Nanobody recognition of a Streptomyces bL12 C-terminal domain-containing protein

The target was a Streptomyces large ribosomal subunit protein bL12 C-terminal domain-containing protein, or possibly one domain of it: MEEPDFAVVLTGWAGDSRREVIGVLRAVTGLSAWRSALLLSAAPAPVVEEVPFETAVRAAASLRAAGAGADVVCGWCARTLPPDGRPLSPGPCASRHWSAADCRASRSRGAARQARAPERPSCEG

The starting binder was a nanobody (VHH), numbered here sequentially along its chain: EVKLVESGGGLVQPGGSLRLSCAASGRGFRRYFIGWYRQTPGKQRDLVAGIDTYGDAYYGDSVKGRFTISRDNTKNTVYLQMNSLKPEDTAVYYCAAARLVVGTGEFQDYWGQGTQVTVSS

This is the structural model for those sequences.
Amino acid sequence: MEEPDFAVVLTGWAGDSRREVIGVLRAVTGLSAWRSALLLSAAPAPVVEEVPFETAVRAAASLRAAGAGADVVCGWCARTLPPDGRPLSPGPCASRHWSAADCRASRSRGAARQARAPERPSCEG
Amino acid sequence: EVKLVESGGGLVQPGGSLRLSCAASGRGFRRYFIGWYRQTPGKQRDLVAGIDTYGDAYYGDSVKGRFTISRDNTKNTVYLQMNSLKPEDTAVYYCAAARLVVGTGEFQDYWGQGTQVTVSS
């Protein structure tokens, strides 16, 4: 509750990776192979929503390793995390219930001291 | 939208075979995943076999090796060949067409009226 949730958006896949991506979708979503294949066929589409940061990053990494495109999206600011691990620029995200300093989507090692004014939290700079 | 008409149900002895047909009308047949579901009284419909737009088939565990689904896009028809039928295969079988609404993650399903398959001595 005190930090944003995240979504993972499946953005596409390489043509020869379809079956591997379906396998990852089953593991990540809990859907059957049948419904996972249907979800894949409609990309771009959200595949998980309202999950913790680490869950979203792990799911996206698994999809990418299988040959899919995947974006991690912050539930508070709607910005897409850079896949290379760079912090969002400008500044940390925030919400009405979370300070900008606590938004993990905006963090890099050593950047936790970049706090924003808490009156209206967002993940924007 | 798509309309679906099932045929081929009936009464058969254990060990027998039936072939179900699902004829689709309407635009966009090739965009739909087409599947056969079955339902016994008091239970939800379970996927028996499905075929996607790439031609890949999906089967429920209880029918693997006995049932074969196929798709003929020129006739807008999906077939379910059911071999080695058992009394527990007795159910109403429904043809269904499914697609995902692009960009939303929501499923859109269309159903036929169902056909009875009864496996009994």

The site was mostly helical. It included the target's largely hydrophobic stretch from Ala33 to Ala42, along with Trp13, Arg18, Leu31 and Ala45. All structures and outcomes below were predicted by a structural model, and though plausible, they have not been checked by experiment.

(1) Y58H replaced a CDR2 tyrosine whose contacts were unknown, since the starting design could not be placed reliably on the target. Predicted affinity was lower. The variant had no reliable placement either, leaving the drop unexplained, and the starting design remained the current lead.

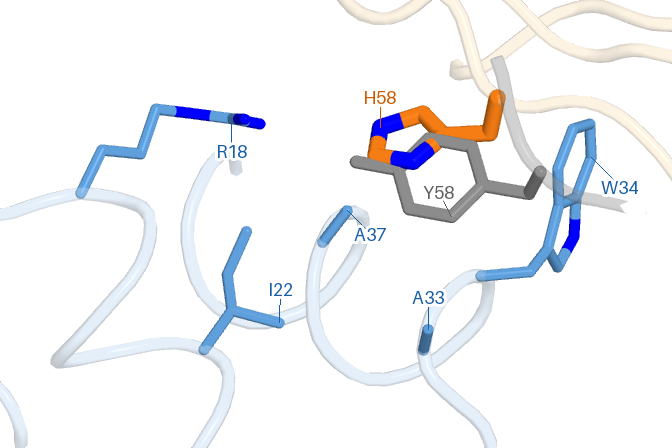
Y58H is shown with the old side chain gray, the new one orange, and target Arg18, Ile22, Ala33, Trp34 and Ala37 blue. Dashes in these pictures mark polar contacts in a single prediction; a bond that most other predictions lack is treated as absent in the text.

(2) L100F exchanged a CDR3 leucine, likewise without assignable contacts, for phenylalanine. By the model, this variant was far more likely to bind, and it became the current lead. The complex was now defined, with Phe100 against target Leu39, Ala42 and Ala45. The broad ring probably covered this nonpolar patch better than leucine could.

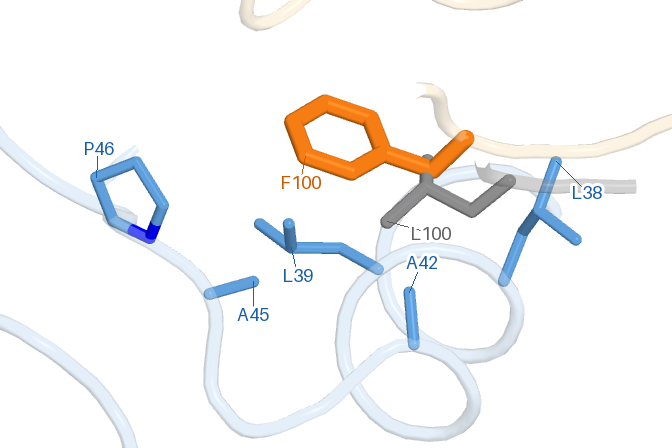
L100F is shown with target Leu38, Leu39, Ala42, Ala45 and Pro46.

(3) I51V and Y54W were made together in CDR2, where Ile51 grazed target Trp34 and Tyr54 lay against target Trp13 and Arg18. Predicted affinity rose, and both mutations were carried forward. Val51 stayed marginal, while Trp54 kept the tyrosine's partners and added target Leu40 and Ser41. The indole's greater reach was a plausible cause, although neither mutation was tested alone.

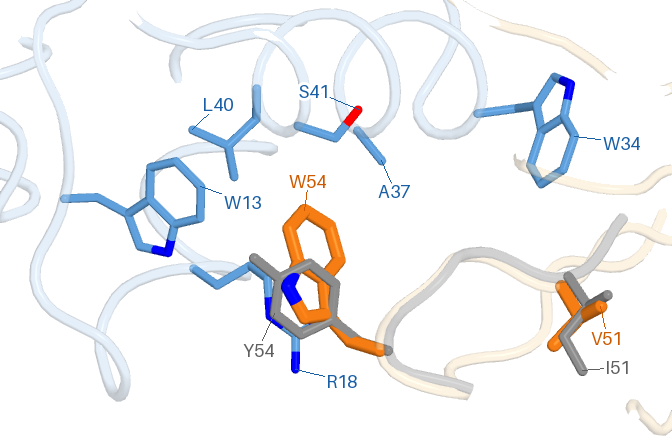
I51V and Y54W appear with target Trp13, Arg18, Trp34, Leu40 and Ser41.

(4) F107N put a short amide in place of a CDR3 ring that contacted target Leu31, Arg35 and Leu38. Predicted affinity fell sharply, so Phe107 stayed. Asn107 found no lasting partner. Binder Glu106 replaced Asp109 in the salt bridge to target Arg35, and binder Trp54 lost target Leu40. Reduced nonpolar packing across both loops may have contributed.

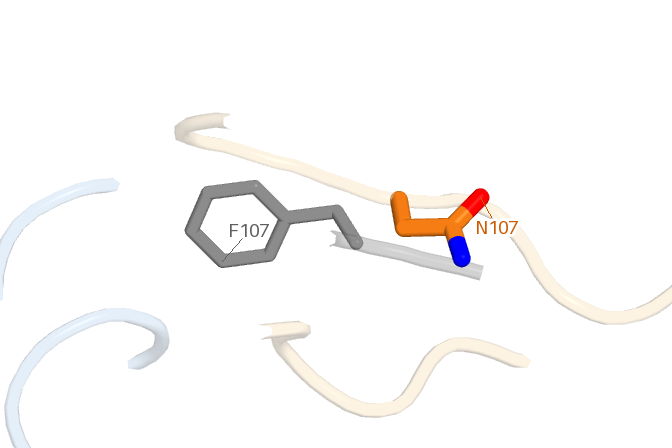
F107N is shown with the old binder overlaid on the new pose and no target residue near enough to draw.

(5) Y58I removed the ring that rested on target Ala33, Trp34 and Ala37. The model made binding much less likely, and the variant was set aside. It had no dependable orientation on the target, suggesting that a branched aliphatic side chain could not stand in for the flat tyrosine.

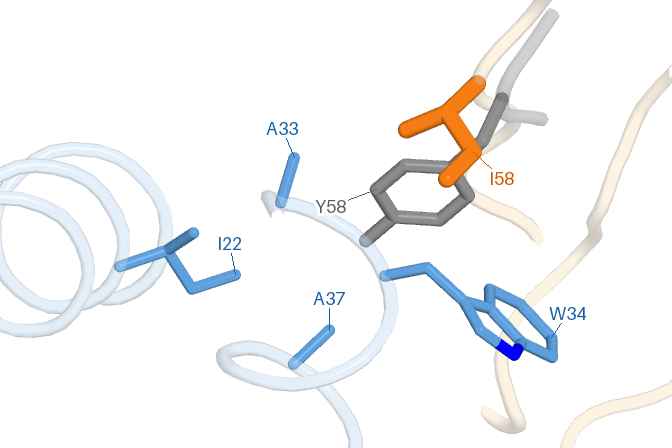
Y58I appears with target Ile22, Ala33, Trp34 and Ala37.

(6) V51Y enlarged a residue that only brushed target Trp34. Predicted affinity was far lower, and Val51 was retained. Tyr51 made no persistent target contact, although binder Trp54 gained target Ala37. These contacts did not explain the loss; the bulky ring may have strained the nanobody's own packing.

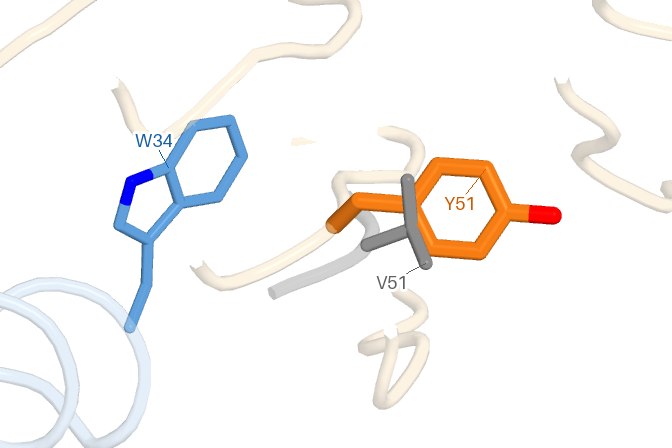
V51Y is shown with target Trp34.

(7) F107Q substituted glutamine for the ring lying on target Leu31, Arg35 and Leu38. Predicted affinity was about the same, and the current lead was kept. Gln107 had no stable contact, and target Arg35 again switched from binder Asp109 to Glu106. Glu106 also replaced binder Tyr37 in hydrogen bonding to target Trp34, while binder Phe100 gained target Leu38. That added packing, with Trp54 still on target Leu40, may explain why glutamine was tolerated when asparagine was not.

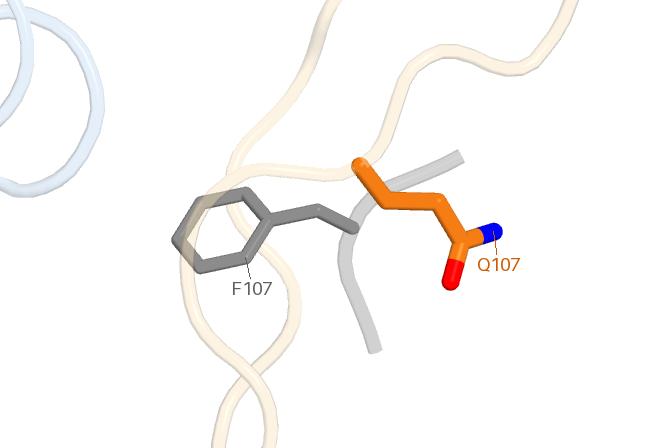
F107Q is shown with the old binder superimposed on the new pose and no target residue within drawing range.

(8) F33V shrank a CDR1 side chain that touched target Trp34, Ala37, Leu38 and Ser41. The variant was far less likely to bind, by the model, and was dropped. No well-defined complex emerged. Valine's branching next to the backbone may have suited this loop poorly.

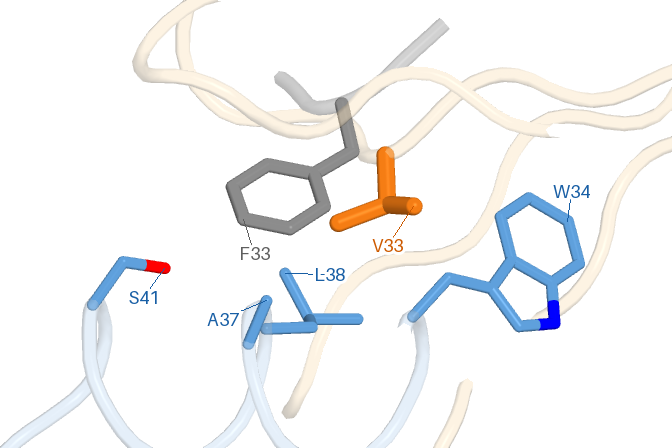
F33V appears with target Trp34, Ala37, Leu38 and Ser41.

(9) I34V and W54Q changed binder Ile34, which skimmed target Trp34, and binder Trp54, which covered target Trp13, Arg18, Leu40 and Ser41. Predicted affinity dropped steeply, and neither mutation was kept. The nanobody could no longer be placed with confidence. Loss of the broad indole seemed the likelier cause, but the two effects were not separated.

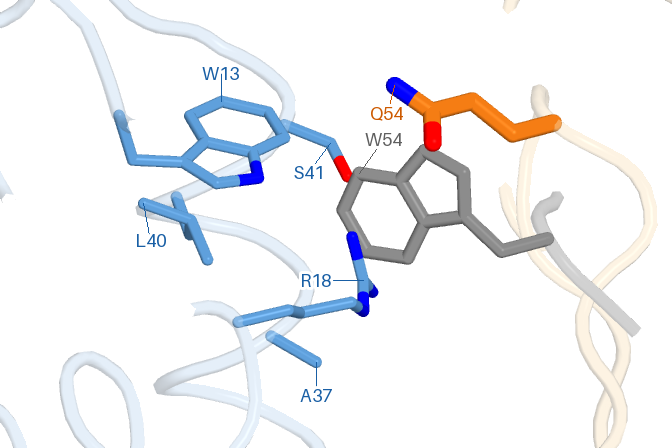
W54Q is shown with target Trp13, Arg18, Ala37, Leu40 and Ser41.

(10) F100M placed a flexible chain where the ring met target Leu39, Ala42 and Ala45. The result was a lower predicted affinity, so Phe100 stayed. Met100 held Leu39 and Ala42, but neither it nor binder Val102 packed against Ala45. Hydrophobicity alone was apparently insufficient without the ring's breadth.

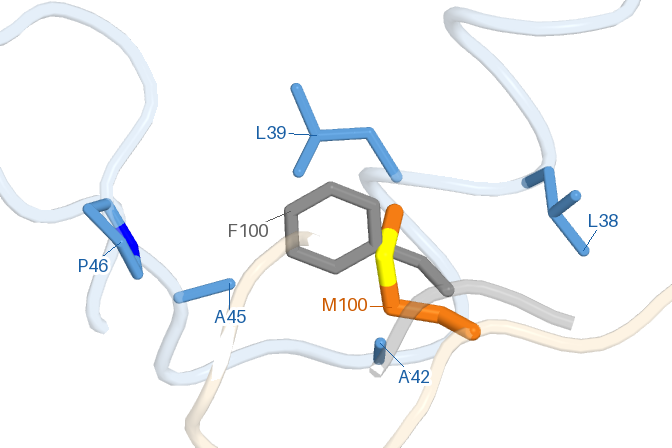
F100M appears with target Leu38, Leu39, Ala42, Ala45 and Pro46.

(11) Y58F took the hydroxyl from the tyrosine on target Ala33, Trp34 and Ala37. Binding became less likely in the model, and Tyr58 was retained. Phe58 kept all three partners, but binder Trp54 lost target Leu40, and binder Asp56 lost its salt bridge to target Arg19. The hydroxyl may have helped to position CDR2.

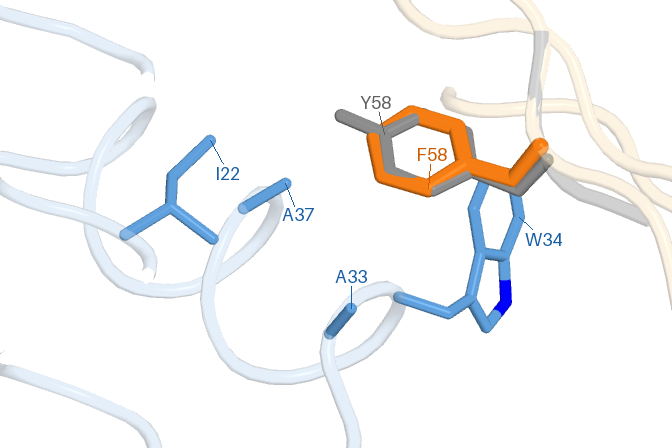
Y58F is shown with target Ile22, Ala33, Trp34 and Ala37.

(12) R99V replaced a CDR3 arginine in glancing contact with target Leu38. Predicted affinity was essentially unchanged, and the current lead stood. Val99 touched Leu38 just as lightly, suggesting that neither charge nor length mattered much here.

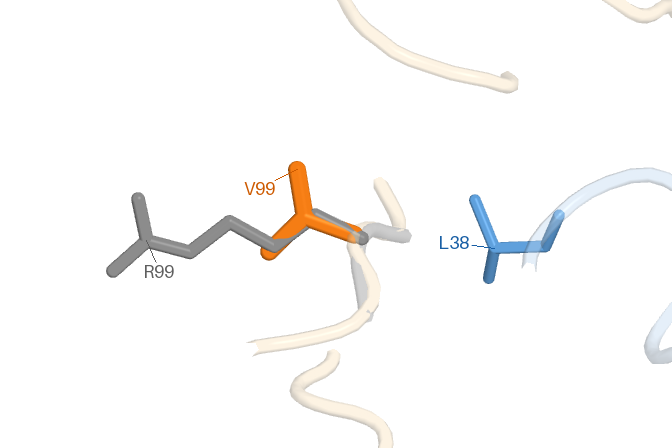
R99V appears with target Leu38.

(13) A98Y introduced a ring at a CDR3 alanine that scarcely reached target Arg35 and Leu38. Predicted affinity was much lower, and Ala98 stayed. Tyr98 packed against target Trp34 and Leu38, but binder Trp54, Phe100 and Val102 lost target Leu40, Leu39 and Ala45, respectively. The added bulk probably wedged the surfaces apart.

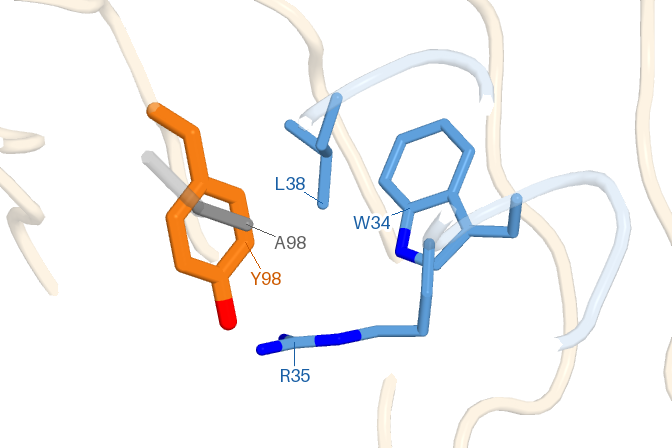
A98Y is shown with target Trp34, Arg35 and Leu38.

(14) F33D and G35L altered CDR1, where Phe33 contacted target Trp34, Ala37, Leu38 and Ser41, and Gly35 grazed Trp34. By the model, binding was far less likely, and both mutations were discarded. No reliable complex was obtained. A charge beside nonpolar residues, crowding by leucine, or both could have been responsible.

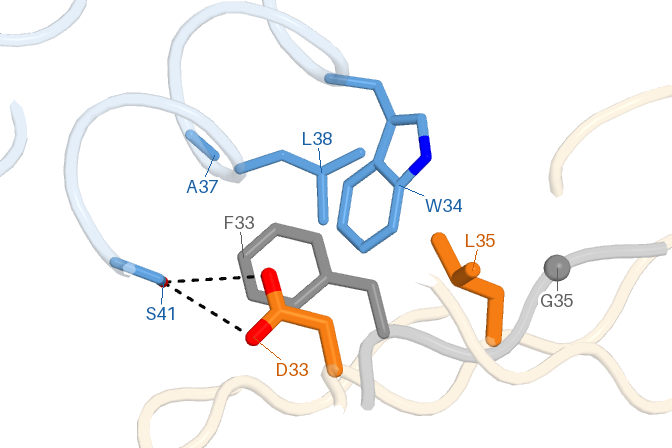
F33D and G35L appear with target Trp34, Ala37, Leu38 and Ser41.

(15) F33G removed the side chain lying against target Trp34, Ala37, Leu38 and Ser41. Predicted affinity was higher, and this variant became the current lead. Gly33 only brushed Trp34 and Leu38, and binder Asp56 lost its salt bridge to target Arg19, so the contacts did not explain the gain. Glycine may have allowed a backbone shape or close approach that valine hindered.

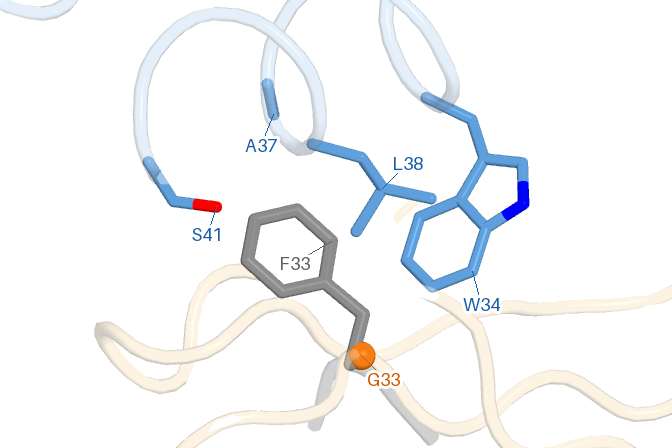
F33G is shown with target Trp34, Ala37, Leu38 and Ser41.

The best design overall was variant 15, carrying F33G, I51V, Y54W and L100F: EVKLVESGGGLVQPGGSLRLSCAASGRGFRRYGIGWYRQTPGKQRDLVAGVDTWGDAYYGDSVKGRFTISRDNTKNTVYLQMNSLKPEDTAVYYCAAARFVVGTGEFQDYWGQGTQVTVSS

Its predicted affinity was far higher than the starting design's, and its interface was modelled with moderate confidence.

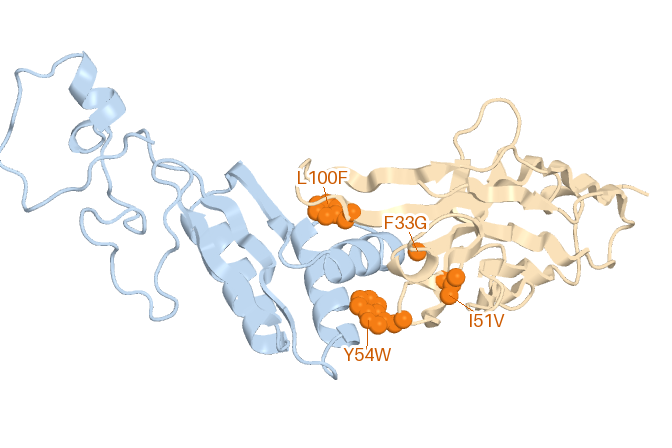
The final complex is shown with the target pale blue, the binder pale orange, and side chains that differ from the start as orange spheres.

For this target, the predictions favored three aromatic residues on the binder: Phe100 on target Leu39, Ala42 and Ala45; Tyr58, with its hydroxyl, on target Ala33, Trp34 and Ala37; and Trp54, introduced alongside Val51, across target Trp13, Arg18, Leu40 and Ser41. Around them, framework Tyr37 and Leu47 engaged target Trp34, binder Asp52 and Asp56 paired with target Arg18, and binder Asp109 paired with target Arg35. Binder position 107 accepted phenylalanine or glutamine but not asparagine, and position 99 accepted arginine or valine. The model preferred glycine at 33 and disfavored valine there, as well as tyrosine at 51 or 98. Added bulk was favored where it extended existing packing, but not where it displaced other contacts.